The target is a zinc finger ZPR1-type domain-containing protein from a Candidatus Verstraetearchaeota archaeon.

Target sequence: MSEEVEYYLASCPMCGVKSLKVIECEYKAPLIGKLLTITFKCENCGYRDTSVYNLELHEPTKIIFRVENAEDLNAKVIRSPTAKVSIPELGAEIKPGLRAESFVTNVEGVLQRILDIAELLLGWSETEDARRRAEAAIESIKKAMQGEMVFHLIIEDPYGNSAIIGDEKKLVVEKIRLTKP

Starting minibinder: MKKKKYYVVVPELDGDEVKNYQIFRLPGLGEDDPLAFLVSDEELDDPEVVAEAIEKFKEAKARR

Folding the sequences together gives this model.
Amino acid sequence: MSEEVEYYLASCPMCGVKSLKVIECEYKAPLIGKLLTITFKCENCGYRDTSVYNLELHEPTKIIFRVENAEDLNAKVIRSPTAKVSIPELGAEIKPGLRAESFVTNVEGVLQRILDIAELLLGWSETEDARRRAEAAIESIKKAMQGEMVFHLIIEDPYGNSAIIGDEKKLVVEKIRLTKP
Amino acid sequence: MKKKKYYVVVPELDGDEVKNYQIFRLPGLGEDDPLAFLVSDEELDDPEVVAEAIEKFKEAKARR
């Protein structure tokens, strides 16, 4: 239910000044477990890093959250670098990667990340078909951000270090079957 | 013939250095002639290709 936040100052690995705020936050995520986030933020040079750990679940998980209205856009999203994030209705996905960003945000924040990319692609469009696809994507994402579209936010994490914290009636958590071709 | 999936690799920078990156897919990427900074699903495992794509992305963004 409630979050627990603690912090202290350390020396920044980038600039060396004792200005690195180390923020530890615990989240209780229904159906998923207790997660710890550790955020490093240097107030001198702007260095920032976030790590996410599930303290209880270490199994591959698939989380499906049905976003039906504007309140669901405020559901908290905690994503580890190993997680794939997708929204099938928008044809959008964020792949995992060795240096992929961990983030703590909400559903709207995930949509904003996708919107930023769609707007960049619009600006780089060199054909009318590419422009129309980018414009259509932007329109759909904005509709979703306004609570005017029902969609599913899907997170697949082979290490179980990701969570969605929102209306439990709209959450499904499944065990992911790992397939090796 | 199997269609390739293409992605945009978007770096997060700390000064001039790449801190981390995000890998995005949207509908229709790569269906026309692909933009120079798009990376196919198969190429994402090659760190030299990913690094080159990040540099091309930075160049494209600076021009816009």

Every structure and outcome here is a computed prediction, and none is a laboratory measurement.

Problem. The starting design is the current lead. Its strand residue V8 grazes the target's L121, while in a loop L26 rests on the target's A92, I117 and A118, and L29 on L121. What does V8W/L26V/L29I do?

Solution. It is predicted to diminish binding. W8 and I29 both lie against L121, but V26 only brushes its neighbours. Valine may be too short for this hydrophobic patch, though the three edits cannot be separated.

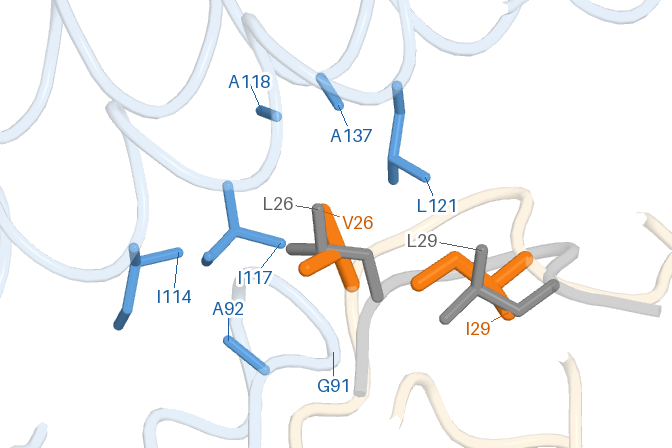
L26V and L29I near the target's I117, A118 and L121, with old side chains gray, new ones orange and target residues blue. The close-ups each come from a single predicted structure, whose polar contacts are dashed; the text counts only contacts that most of the models share.

Problem. The binder's loop residue L35 has only slight contact with the target's L121 and W124. How does L35D fare?

Solution. Predicted affinity hardly moves. D35 sits near the target's like-charged E126, apparently at little cost, and the leucine had little contact to lose.

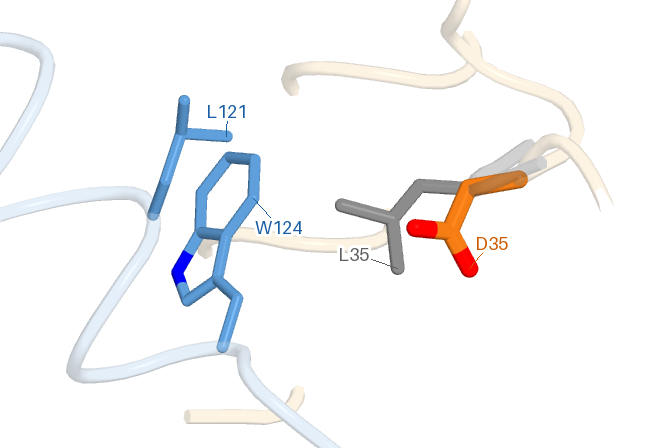
L35D with the target's L121 and W124.

Problem. On the binder's second strand, N20 touches the target's E101, Y21 pairs its backbone with R99 and E101, and I23 does so with K95. What follows from N20D/Y21D/I23P?

Solution. This variant is expected to be a much weaker binder, and it has no reliable placement on the target. Proline lacks the amide hydrogen used in strand pairing, and the aspartates bring negative charge toward E101. Either could be responsible.

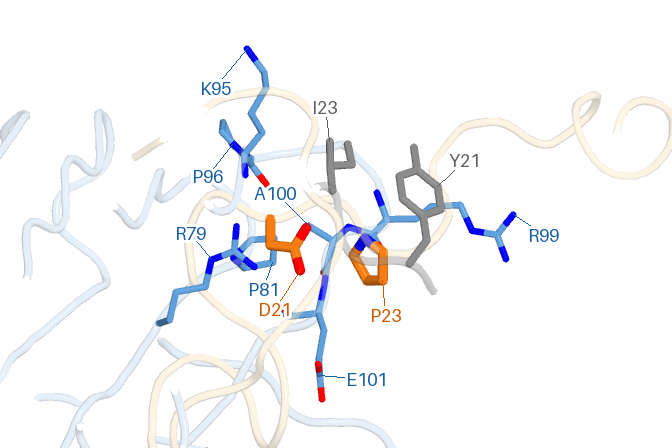
I23P and Y21D laid onto the earlier design's pose, near the target's K95, R99 and E101.

Problem. Just past that strand, the binder's P27 leans on the target's G91. Does P27K make a difference?

Solution. Binding is predicted to stay about level. K27 adds a backbone hydrogen bond with G91, but the binder's R25 and L26 lose packing on the target's E93 and I117, which may cancel the gain.

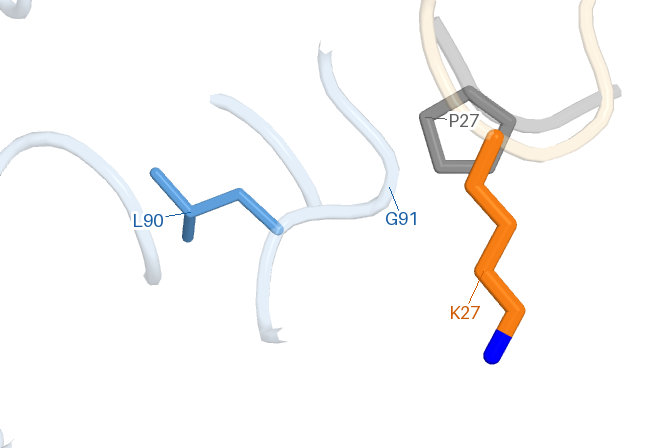
P27K with the target's L90 and G91.

Problem. The binder's first strand holds E12 near the target's E101, its loop sets L26 on A92, I117 and A118, and its first helix puts L44 against K95. What about E12L/L26Y/L44F?

Solution. Predicted affinity decreases, and the binding arrangement becomes uncertain. Removing a repulsion at position 12 is not enough here. The aromatic rings may crowd their sites, but no single edit can be blamed.

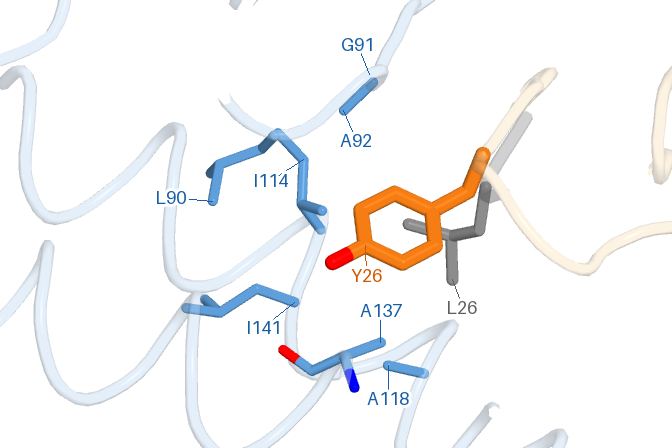
L26Y among the target's A92, I114, A118 and A137.

Problem. Midway along the binder's second strand, Q22 touches the target's E101 and hydrogen-bonds to it. Where does Q22E take us?

Solution. It is predicted to boost binding greatly, and this design becomes the current lead. E22 forms a salt bridge with the target's R79, rests on A100 and hydrogen-bonds to the backbone of E101. Next door, the binder's Y21 gains backbone pairing with the target's G97. Glutamate has glutamine's reach plus a charge that complements arginine, which probably anchors the strand.

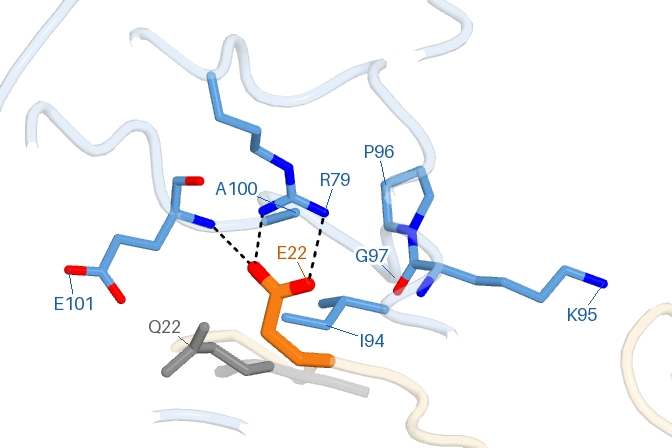
Q22E with the target's R79, A100 and E101.

Problem. The binder's Y21 now lies on the target's G97 and L98, pairing with both backbones. What happens when Y21F removes its hydroxyl?

Solution. A weaker binder is expected. F21 keeps the packing, but its backbone partners become G97 and R99, and the binder's F24 loses touch with the target's I114. The strand may sit less well, although the contacts show no direct role for the hydroxyl.

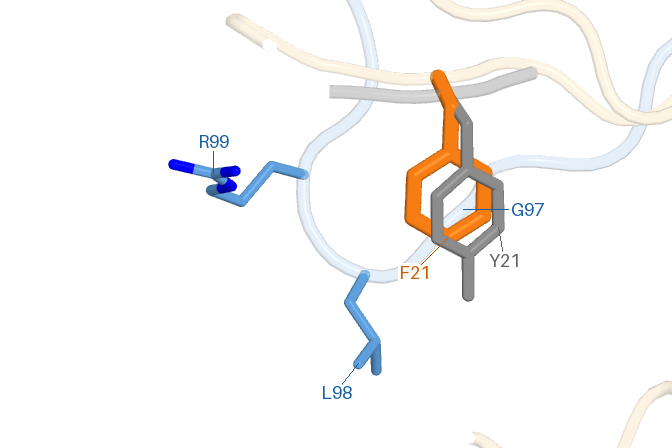
Y21F with the target's G97, L98 and R99.

Problem. In the current lead, P27 nestles against the target's L90 and A137. What is the effect of P27V?

Solution. Predicted affinity decreases. V27 touches G91 instead and bonds to its backbone, while the binder's Y21 loses G97. Proline may now be holding the loop against L90 and A137. Those contacts were absent when lysine was tried, which could explain why that step cost nothing evident.

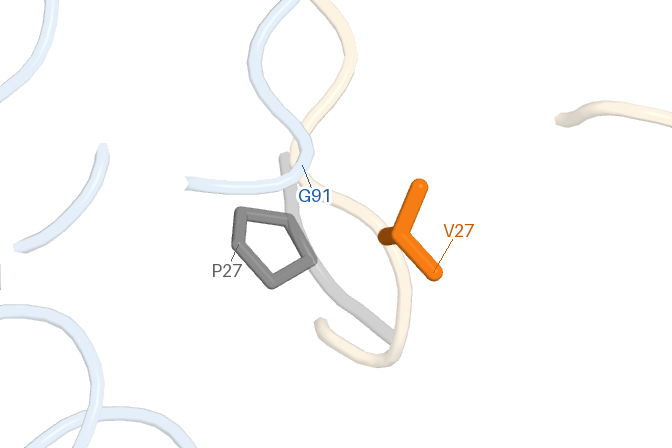
P27V by the target's G91, with the old binder laid onto the new pose.

Problem. From the binder's first helix, D41 makes a salt bridge with the target's K95. Does the longer acid of D41E matter?

Solution. Predicted binding is essentially unchanged, and the current lead stays. E41 makes the same bridge, so the flexible lysine seems to accommodate either length.

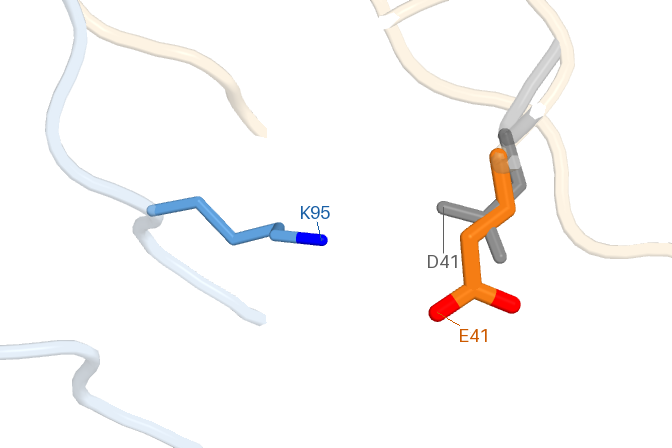
D41E with the target's K95.

Problem. The backbones of the binder's strand residue K19 and loop residue D32 hydrogen-bond to the target's R99 and R133 respectively, and L29 skims L121. How does K19R/L29H/D32P compare?

Solution. The combination is predicted to diminish binding. R19 adds contacts with the target's Y47 and R48, and H29 meets R133, but P32 has no lasting partner. Losing the aspartate and stiffening the loop may outweigh the additions, though this step isolates neither.

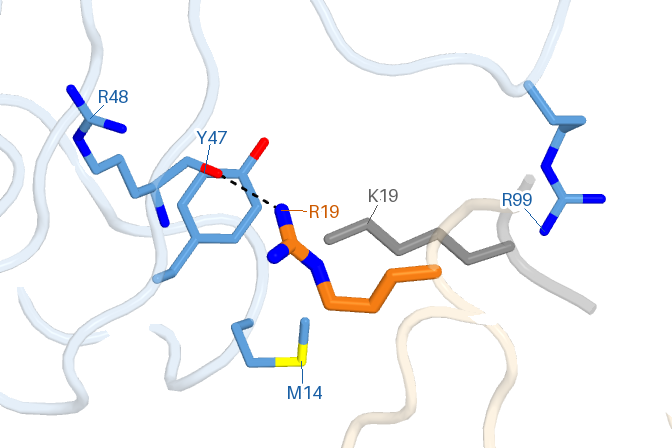
K19R with the target's Y47, R48 and R99.

Problem. The binder's strand residue N20 lies against the target's R99. What comes of extending it with N20Q?

Solution. Affinity is predicted to be much the same. Q20 keeps R99 and also reaches E101, hydrogen-bonding to its backbone. The extra bond may merely replace one with water.

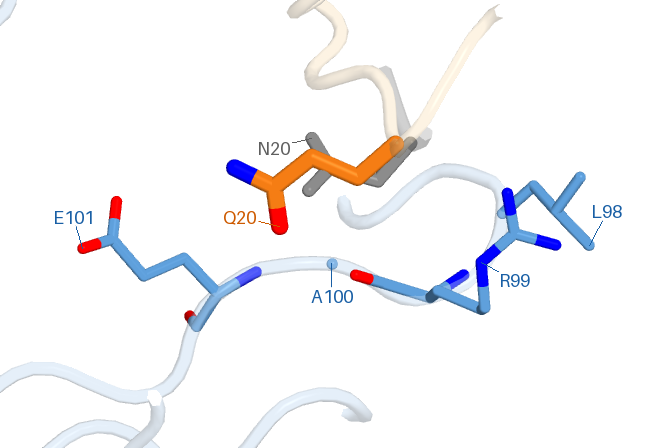
N20Q with the target's R99 and E101.

Problem. The binder's Y21 packs and pairs with the target's G97 and L98, D41 bridges to K95, and E55 in the second helix has no stable partner. What does Y21S/D41E/E55A bring?

Solution. This design is expected to be a stronger binder and becomes the current lead, carrying all three edits forward. S21 keeps the pairing and adds a hydrogen bond to L98's backbone. E41 bridges to the target's K84 and K95, despite the nearby E93, while A55 stays out of contact. D41E alone was neutral, so a small polar residue at 21 plausibly helps, but A55 or the combination could also be the cause.

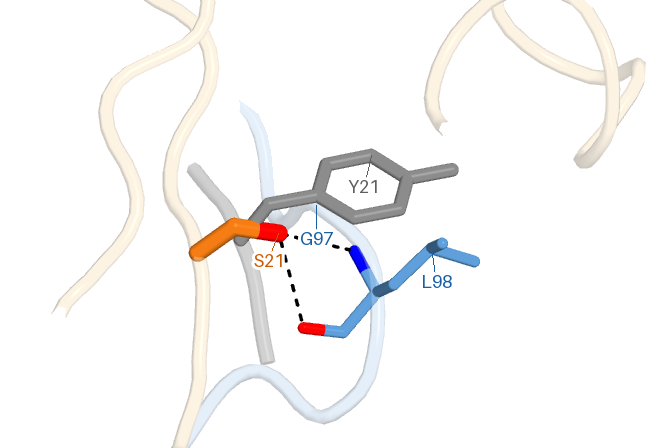
Y21S with the target's G97 and L98.

Problem. The binder's V8 now presses on the target's L121, and D32 hydrogen-bonds to T127 and bridges to R133, close to D129. F57, in the binder's second helix, meets the target's W124. What is the verdict on V8G/D32G/F57M?

Solution. Predicted affinity decreases sharply. Neither glycine holds a contact, though M57 still meets W124. Removing two side chains sacrifices hydrophobic and charged interactions and may loosen the fold, but each edit's share is unknown.

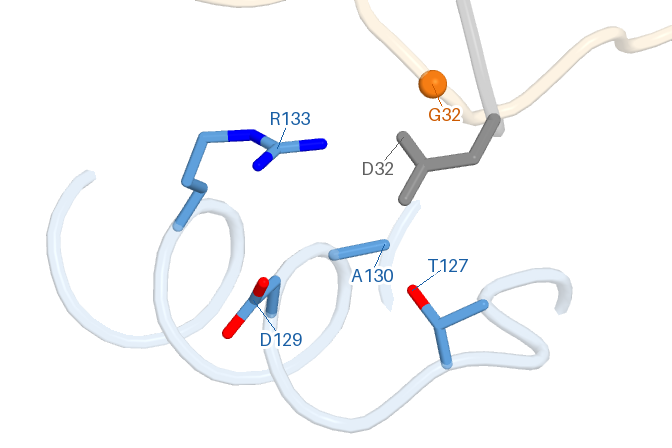
D32G with the target's T127, D129 and R133.

Problem. The binder's last residue, R64, lies on the target's W124. How does reversing its charge with R64E turn out?

Solution. The reversal is predicted to diminish binding. E64 scarcely reaches the target's L120 and W124, and the binder's D32 and D33 lose their bridges to R133. Arginine's long side chain and flat, positive tip probably suit an indole ring better.

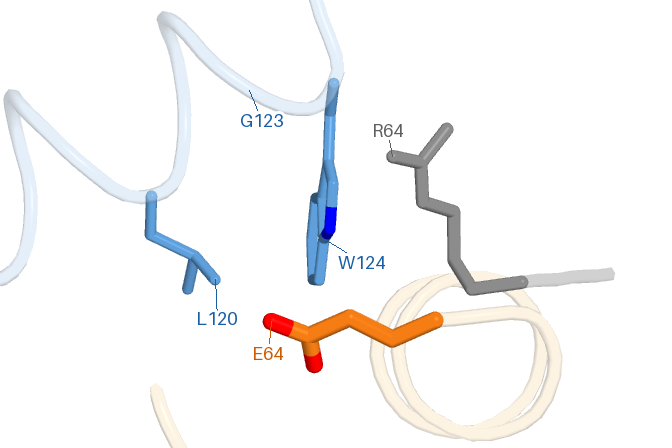
R64E with the target's L120, G123 and W124.

Problem. A60, in the binder's second helix, also sits against the target's W124. What does the added hydroxyl of A60S do?

Solution. The result is expected to be a far weaker binder. S60 still touches W124, but the binder's R25 and D33 lose their bridges to the target's E93 and R133, and D32 its bond to T127. Serine is more polar and less suited to a helix, yet the local contacts do not explain so large a change.

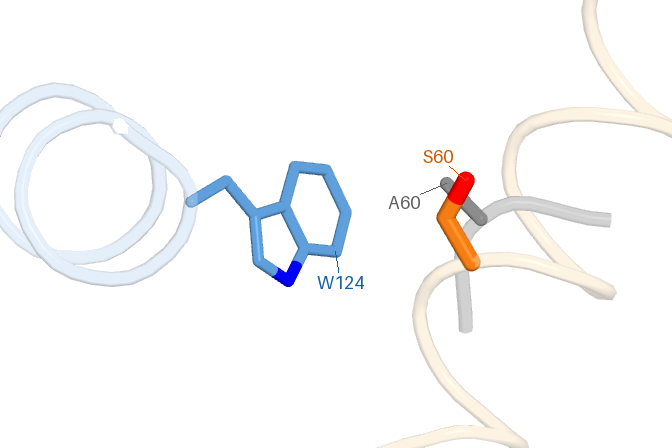
A60S with the target's W124.

Problem. The binder's E41 bridges to the target's K84 and K95, with E93 nearby. How does a ring perform there, in E41F?

Solution. Predicted affinity decreases. F41 lies against both lysines but cannot form salt bridges. Since aspartate and glutamate performed alike earlier, negative charge seems to be what counts.

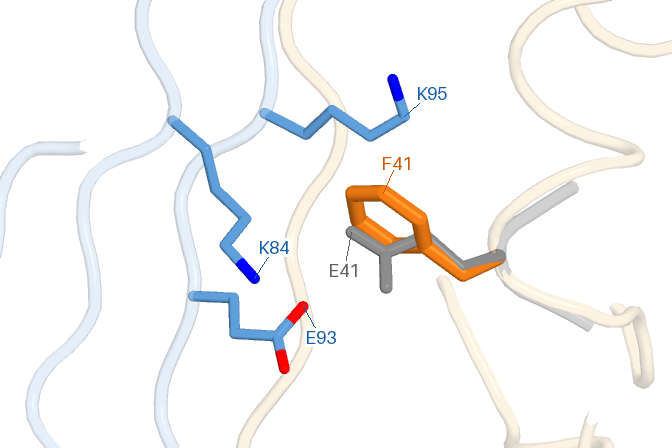
E41F with the target's K84, E93 and K95.

Problem. The binder's F24 covers the target's I94 and I117. R25 pairs with E93, forms a salt bridge to it and hydrogen-bonds to G91, while P27 touches L90 and A137. What do we expect of F24L/R25K/P27S?

Solution. Together they are predicted to diminish binding severely. L24 retains only I117, K25 keeps the pairing but loses the bridge and the G91 bond, and S27 shifts to G91. Several small losses probably accumulate along this stretch.

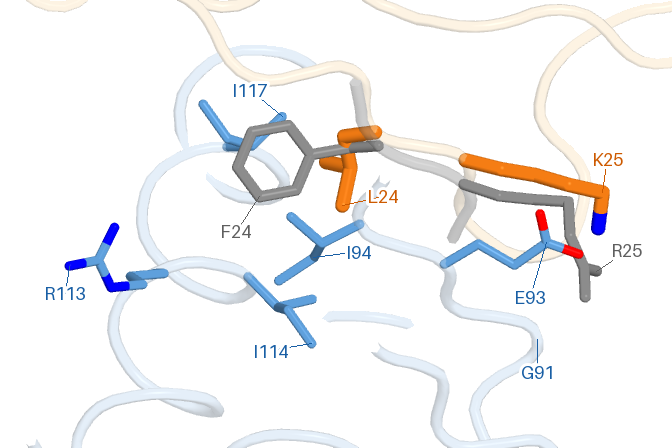
R25K and F24L with the target's G91, E93, I94 and I117.

Problem. Consider again the binder's terminal R64, resting on the target's W124. What happens with R64K, which keeps the charge?

Solution. This is expected to be a weaker binder. K64 still touches W124 and adds a hydrogen bond to the backbone of the target's G123, so the contacts alone do not account for the loss. With glutamate also falling short, arginine's flat guanidinium group may matter beyond its charge.

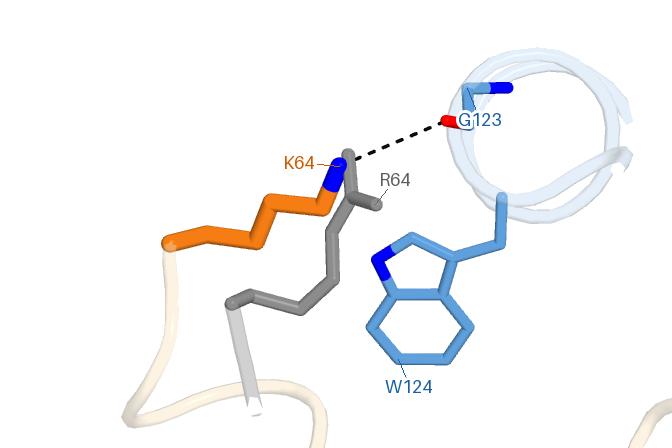
R64K with the target's G123 and W124.

The best design overall carries Y21S/Q22E/D41E/E55A. It has a confidently modelled interface and is predicted to bind far more strongly than the start.

Final sequence: MKKKKYYVVVPELDGDEVKNSEIFRLPGLGEDDPLAFLVSEEELDDPEVVAEAIAKFKEAKARR

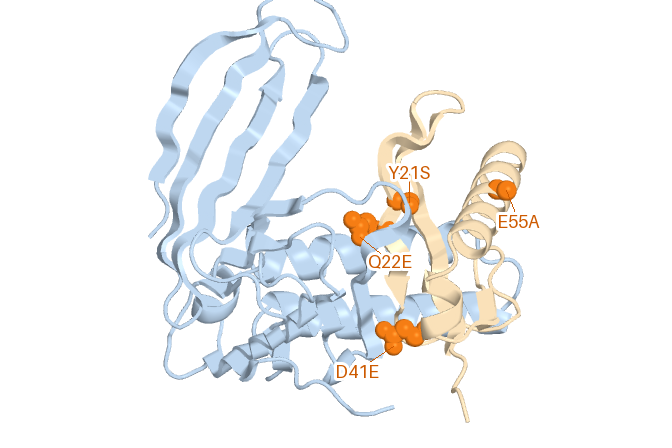
The whole final complex, with the target pale blue, the binder pale orange and side chains that differ from the start as orange spheres.

The predictions favor a binder strand, positions 21 to 25, that pairs with the target's backbone from E93 to L98. Glutamate at 22, facing the target's R79, is the clearest gain. An acid of either length suits position 41, near the target's K95. Serine at 21 and arginine at 25 are also favored, though only on evidence from combined edits.

Beside this strand, the target's I117, L121 and W124 appear to want hydrophobic cover. The binder's F24 and L26 supply it at the first two, with P27 tucked against the target's L90 and A137. Around W124, the predictions favor alanine at 60 and arginine at 64, alongside F57. Loop aspartates at 32 and 33 complement the target's R133.

The predictions argue against phenylalanine at 21 or 41, valine at 27, serine at 60, and lysine or glutamate at 64. More tentatively, they discourage proline within the pairing strand, shrinking or enlarging L26, and stripping the side chains from V8 and D32.